# A nanobody against an SCP2 domain-containing protein

The target was an SCP2 domain-containing protein from a Gammaproteobacteria bacterium: MDGKQVNKMADQRQAGTSYQLAQEIFVQGLAGDPANREFMGRHNRTIQFEIEGEPPFIVEVRDGRVAMREGVLADPDLGVKANPDVFRQVFRGLMSPGEAWMDDKWWVGGAFSDYVGTSWMMRLIKAGIRSRMQQIW

The starting binder was a nanobody (VHH): EVQLVESGGGLVQPGGSLRLSCAASGYPVSSDTMGWYRQAPGKGREFVAAITRGGYTVYADSVKGRFTISRDNSKNTVYLQMNSLRAEDTAVYYCAAIFWGRSWTTYWGQGTQVTVSS

Computed backbone of the complex, before any changes:
């Protein structure tokens, strides 16, 4: 695997929708790498994603596993609201999730969006990106 | 005070249709996401359909192609058109207004009963 494969994964046209990119990062990357299992298992949480102009979707982390589906939870544990360009920059590893949050480029909320919950979610995203890049490089 | 009032529920035979309405007061239905949720006896509340601020619609797999959510901003009302109803659609249907401004707030209606039975 070389940088050519990472560039193809990072190409917006190849990744498709924000849902498909999240699936690649959370399901194939994060959950597909045993190194992440202990950290994933520290919390059972739902994460609502609302990406402007795209179908909203849900990522559920439970017992060290990930499931995704389209839909809107009325009471998610965590939520992220972003435009698709910011989302893609973060999920392609071009901007850190913490940078996006501190610079008000995306919004984080939900019942468990205190420092601990938000940090856990951002670490999940970074871990998923790292694991996916290692898989295809 | 935000109030959501559902109406249009009732008894209907399998294969029939109903249209639910959710009239809002104190909250413009165009403010953010409006959704329909349902709860059958002995089960948890489940997602049915939603319409986003921008008008994008999303449906649970179990209702795709049979149910349609819509919004009429001039009447401050959200609708759920339910066609080809099945016994499994029997539930109390709740309208929800999901507001994501500086905090995440969900407002609920009191529900309307839908019963599909021969």
């Amino acid at each position: 695997m070389d940088g050519k494969q990472v560039n193809k994964m990072a190409d917006q046209r190849q990744a498709g929708t924000s849902y498909q990119l999240a699936q690649e990062i959370f399901v194939q990357g994060l959950a597909g790498d045993p190194a992440n299992r202990e950290f994933m298992g520290r919390h059972n949480r739902t994460i609502q994603f609302e990406i402007e102009g795209e179908p909203p979707f849900i990522v559920e982390v439970r017992d060290g596993r990930v499931a995704m589906r389209e839909g809107v939870l009325a009471d998610p544990d965590l939520g992220v609201k972003a435009n698709p360009d910011v989302f893609r920059q973060v999920f392609r590893g071009l901007m850190s999730p913490g940078e996006a949050w501190m610079d008000d480029k995306w919004w984080v909320g939900g019942a468990f969006s205190d420092y601990v919950g938000t940090s856990w979610m951002m670490r999940l995203i970074k871990a998923g990106i790292r694991s996916r890049m290692q898989q295809i490089w | 005070e935000v109030q959501l009032v559902e109406s249009g529920g009732g008894l209907v035979q399998p294969g029939g249709s109903l249209r639910l309405s959710c009239a809002a007061s104190g909250y413009p239905v165009s403010s953010d996401t409006m959704g329909w949720y349902r709860q059958a006896p002995g089960k948890g509340r489940e997602f049915v359909a939603a319409i986003t601020r921008g008008g994008y619609t999303v449906y649970a797999d179990s209702v795709k192609g049979r149910f349609t959510i819509s919004r009429d901003n001039s009447k401050n009302t959200v609708y759920l058109q339910m066609n080809s109803l099945r016994a499994e659609d029997t539930a109390v249907y709740y309208c929800a207004a999901i507001f994501w401004g500086r905090s995440w707030t969900t407002y609920w209606g009191q529900g309307t009963q839908v019963t599909v039975s021969s």

Residues are numbered sequentially along each chain, without an antibody numbering scheme. The site spanned target strands bearing Q48, E50, E70, G79–K81 and W107–G109, and neighbouring loops including G53–P56, G71–P76 and G110–S113. Initially, the binder's framework, CDR1 and CDR2 converged on target V72, CDR2 also lay against E54–P56, and CDR3 reached across the strands.

All structures were modelled, and all effects on binding were predicted from those models rather than measured.

## The V72 loop and its neighbours

One would expect the T33V variant, compared with the starting design, to bind the target much more weakly. Binder T33, in CDR1, had rested against target V72, and with valine no reliable complex could be modelled. Since the two side chains are similar in shape, the threonine hydroxyl may have mattered, although the contacts revealed no role for it.

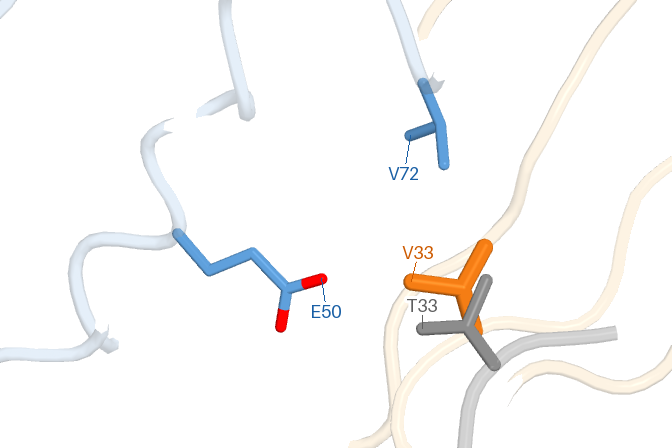
T33V beside target E50 and V72, with the old side chain gray, the new one orange and target residues blue. Only one of the repeated predictions is pictured each time, with dashes for its possible hydrogen bonds; the description keeps to bonds found in a majority of the models.

Owing to V58A+S103P, the complex was predicted to strengthen, and this variant became the running best. In CDR2, A58 kept valine's contacts with target P56 and E70 but gave up G71. CDR3 position 103 had no steady partner as either serine or proline. Elsewhere, binder T52 met target E50, the Y59 backbone hydrogen-bonded to target E70, and R102 bonded to the backbone of target V108, while binder Y56 left E54 and P55. A smaller side chain may have let CDR2 settle, or proline may have stiffened CDR3; their contributions were not separated.

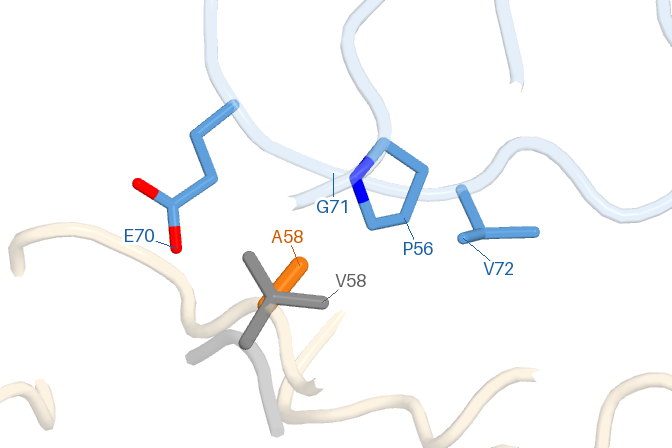
V58A with target P56, E70, G71 and V72.

T52Y+Y59W in the binder, when compared with the running best, produced far looser predicted binding. In CDR2, T52 had lain against target E50 and P56, and Y59 had bonded to E70 through its backbone. The variant had no dependable binding mode. Crowding by the ring at 52 was plausible, but the larger ring at 59 could also have contributed.

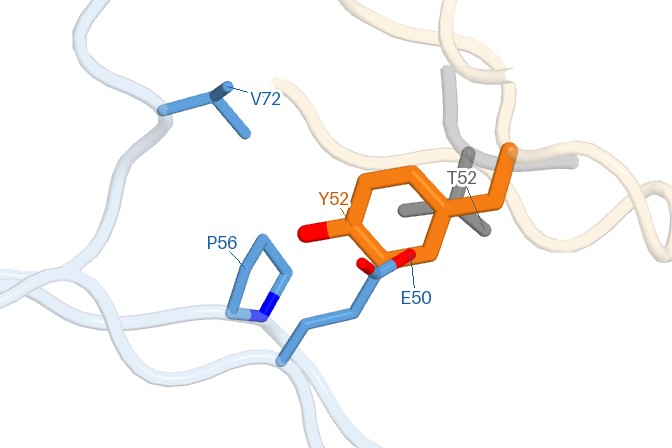
T52Y with target E50, P56 and V72.

One would expect the T52N variant to bind more weakly than the running best. Asparagine hydrogen-bonded to target E50 and the E54 backbone, and binder Y56 gained contacts with G53 and E54. However, position 52 left target P56, and binder W100 lost target G79 and V80. The added hydrogen bonds, which must compete with water, apparently did not repay the lost packing.

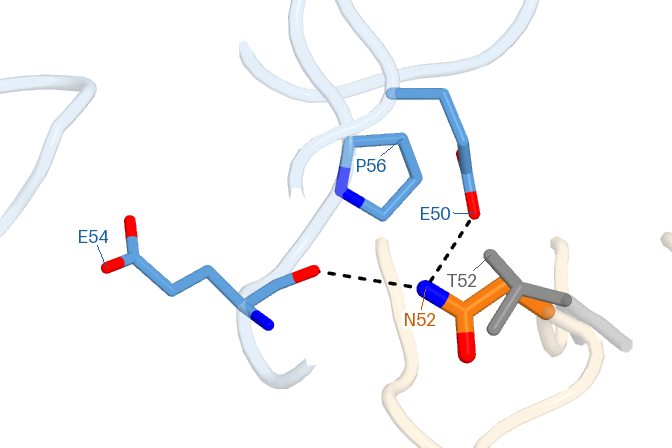
T52N with target E50, E54 and P56.

## The strand face and its edges

Owing to I98R+W100Y, both in CDR3, the modelled complex weakened greatly. Binder I98 had touched target A74, while W100 had spread over Q48, E50, G79, V80, K81 and W107. No trustworthy arrangement remained. A smaller ring may have covered the strands poorly, or a charge may have been unwelcome beside A74.

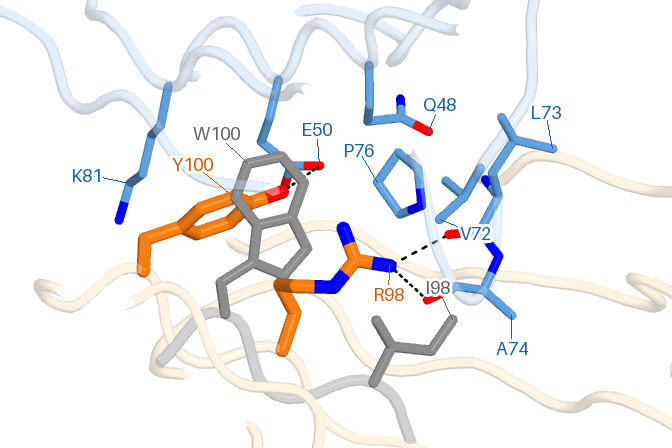
I98R+W100Y with target Q48, E50, V72, L73, A74, P76 and K81.

A50Q in the binder produced much looser computed binding than the running best. The methyl group of A50, in CDR2, had sat against target V72, and the glutamine variant could not be placed with confidence. With binder T33 and F47 also gathered around that valine, there was probably little room for a long polar side chain.

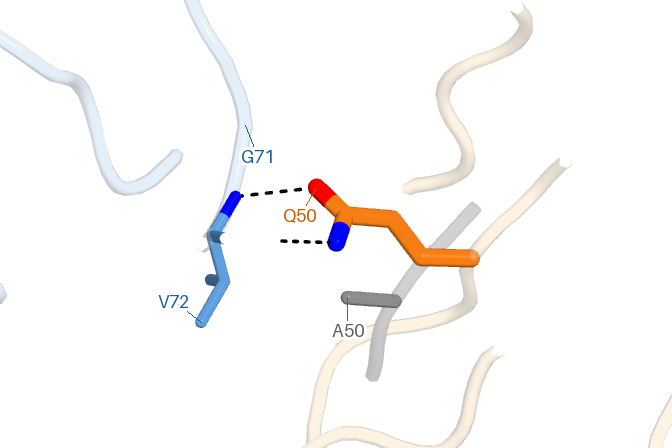
A50Q with target G71 and V72.

One would expect the T52D variant to bind far more weakly than the running best. Threonine's packing against target E50 and P56 gave way to a carboxylate close to that of E50. Repulsion probably explained why aspartate fared even worse than the similarly sized, neutral asparagine.

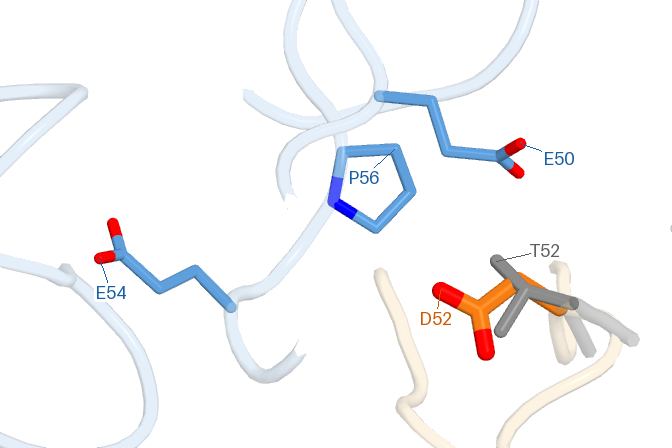
T52D with target E50, E54 and P56.

Owing to Y56F+G101M, the complex was expected to weaken. In CDR2, F56 kept tyrosine's contact with target G53 and added E54, while CDR3 position 101 only grazed target W107 before and after. Binder W104 gained target G79, but W100 lost G79 and V80. That loss, also seen with T52N, suggested that the seating of W100 mattered, though neither substitution could be singled out.

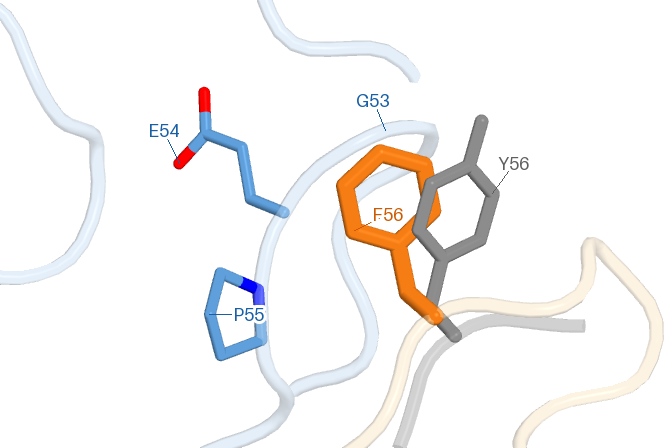
Y56F with target G53, E54 and P55.

I98T in the binder, set against the running best, produced looser predicted binding. Isoleucine had packed against target A74, which the shorter, more polar threonine scarcely reached. Binder Y56 picked up target E54, apparently without making up the difference. This fitted a preference for a sizeable nonpolar residue at 98.

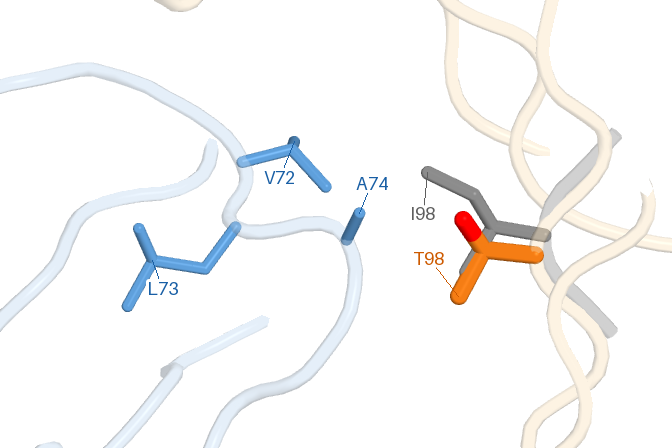
I98T with target V72, L73 and A74.

## The loops at G110 and G53

One would expect the T57K+F99K variant to bind more tightly than the running best, and both substitutions were carried forward. CDR2 position 57 still only brushed target P55, P56 and E70, and CDR3 position 99 still had no steady partner. Elsewhere, binder G101 formed a backbone-to-backbone hydrogen bond with target G110, R102 met G109, and P103 met A111. A salt bridge between binder D32 and target K81 disappeared, as did a hydrogen bond from binder W104 to the target A74 backbone. The lysines may have reshaped the loops or complemented the acidic site from a distance; their own contacts did not explain the gain.

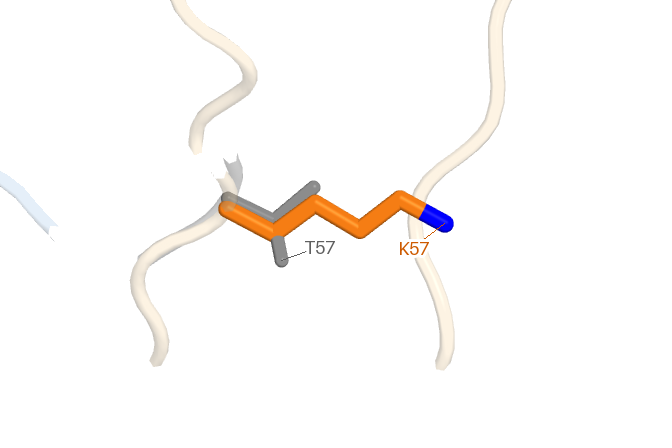
T57K, with no target residue close enough to be drawn.

Owing to G101S+P103Y, the predicted complex weakened sharply. In CDR3, S101 lost glycine's backbone bond to target G110, and Y103 lost proline's contact with A111. Binder R102 took over the bond to G110 but let go of target V108 and G109. Glycine permits unusual backbone angles and proline restricts them, so either replacement could have distorted the loop.

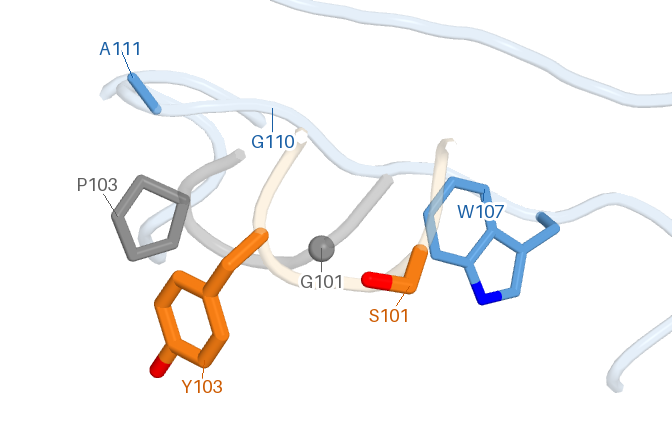
G101S+P103Y with target W107, G110 and A111.

A50S+Y56R in the binder produced far looser modelled binding than the running best. The contacts of binder A50 with target V72 and of Y56 with G53 gave way to an uncertain binding mode. As with A50Q, polarity beside V72 may have been costly, but the long, charged arginine could equally have been responsible.

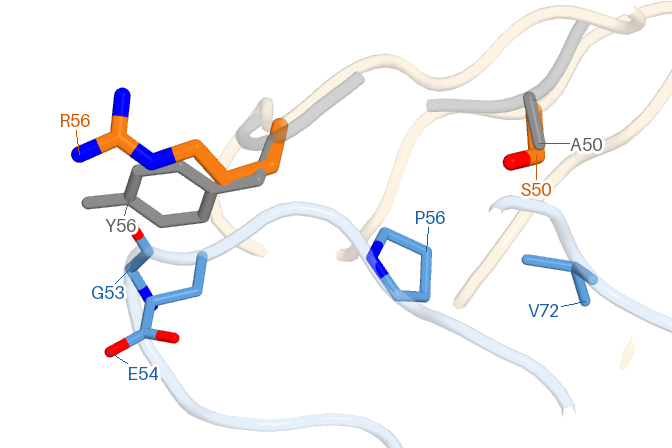
A50S+Y56R with target G53, E54, P56 and V72.

One would expect the Y56A variant to bind far more tightly than the running best, which it replaced. Tyrosine had touched target G53, whereas alanine met both G53 and E54. Binder I98 gained target V72, and W100 exchanged Q48 and E50 for V108 and G109 while keeping G79 and V80. Binder T52 also left E50. Removing the ring probably let CDR2 fit more closely against the target loop and allowed CDR3 to reseat.

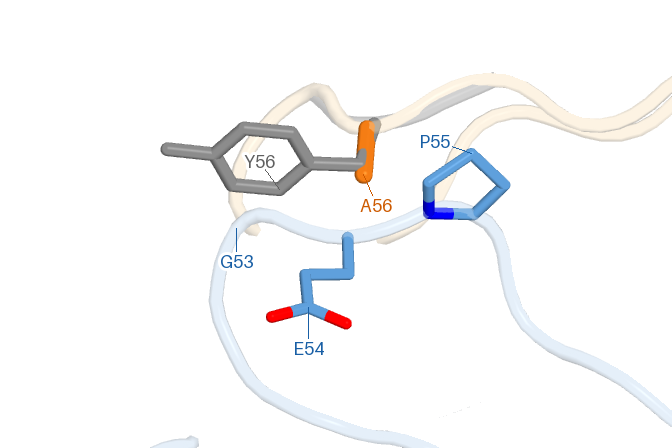
Y56A with target G53, E54 and P55.

Owing to T52W, the complex was computed to weaken greatly. Threonine had rested against target P56, and tryptophan yielded no credible docking arrangement. The indole was probably too large for this spot, in keeping with the earlier variant containing T52Y.

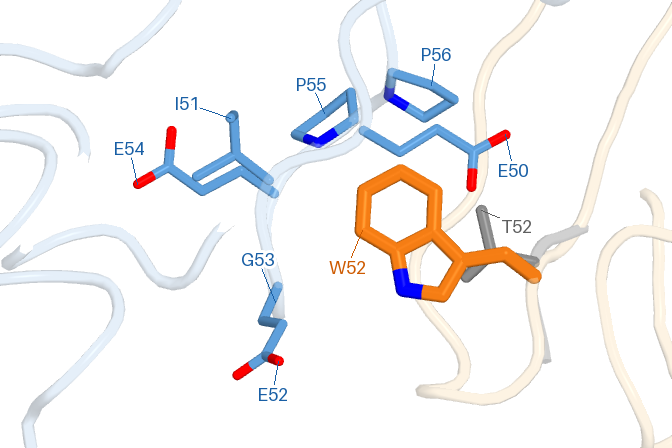
T52W with target E50 and the residues running from it to P56.

A56S+Y59K in the binder, when compared with the running best, produced roughly equivalent predicted binding and was not carried forward. Serine traded alanine's packing on target G53 and E54 for a hydrogen bond to the E54 backbone. K59 kept the bond to target E70, which came from the main chain and so needed no particular side chain. Both changes seemed tolerable, although opposing effects could have cancelled.

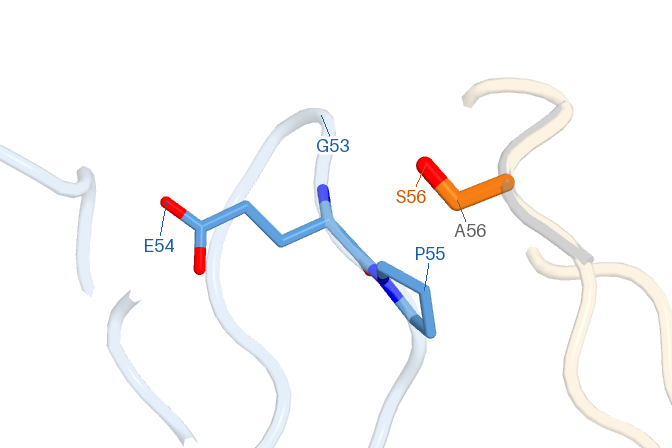
A56S with target G53, E54 and P55.

## The assembled interface

The best design overall carried Y56A+T57K+V58A+F99K+S103P: EVQLVESGGGLVQPGGSLRLSCAASGYPVSSDTMGWYRQAPGKGREFVAAITRGGAKAYADSVKGRFTISRDNSKNTVYLQMNSLRAEDTAVYYCAAIKWGRPWTTYWGQGTQVTVSS

It was predicted to bind far more tightly than the starting design, with a confidently modelled interface. This included a salt bridge from binder K64 to target E70 and hydrogen bonds from binder R102 to target S113.

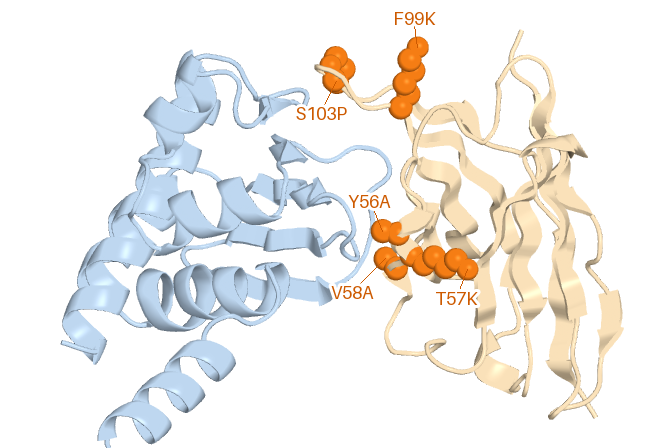
The whole final complex, with the target pale blue, the binder pale orange and side chains that differ from the start as orange spheres.

The predictions favored a close fit around target V72, supplied by binder T33, F47, a small A50 and a nonpolar I98, with Y37 bonding to the V72 backbone. Along the target's G53–P56 loop and E70, they favored compact side chains: threonine at binder 52, alanine or possibly serine at 56, and alanine at 58 in a design that also had P103. On the strands, the favored design laid binder W100 across target G79–K81 and W107–G109, with W104 alongside. Binder G101, R102 and P103 followed the target's G109–S113 stretch, and lysines at 57 and 99 helped as a pair.

The predictions argued against valine at binder 33, polar residues at 50 or 98, bulk at 52 or 56, and added negative charge near target E50. They also disfavored replacing G101 and P103 together, or gaining hydrogen bonds at the expense of W100's packing on target G79 and V80.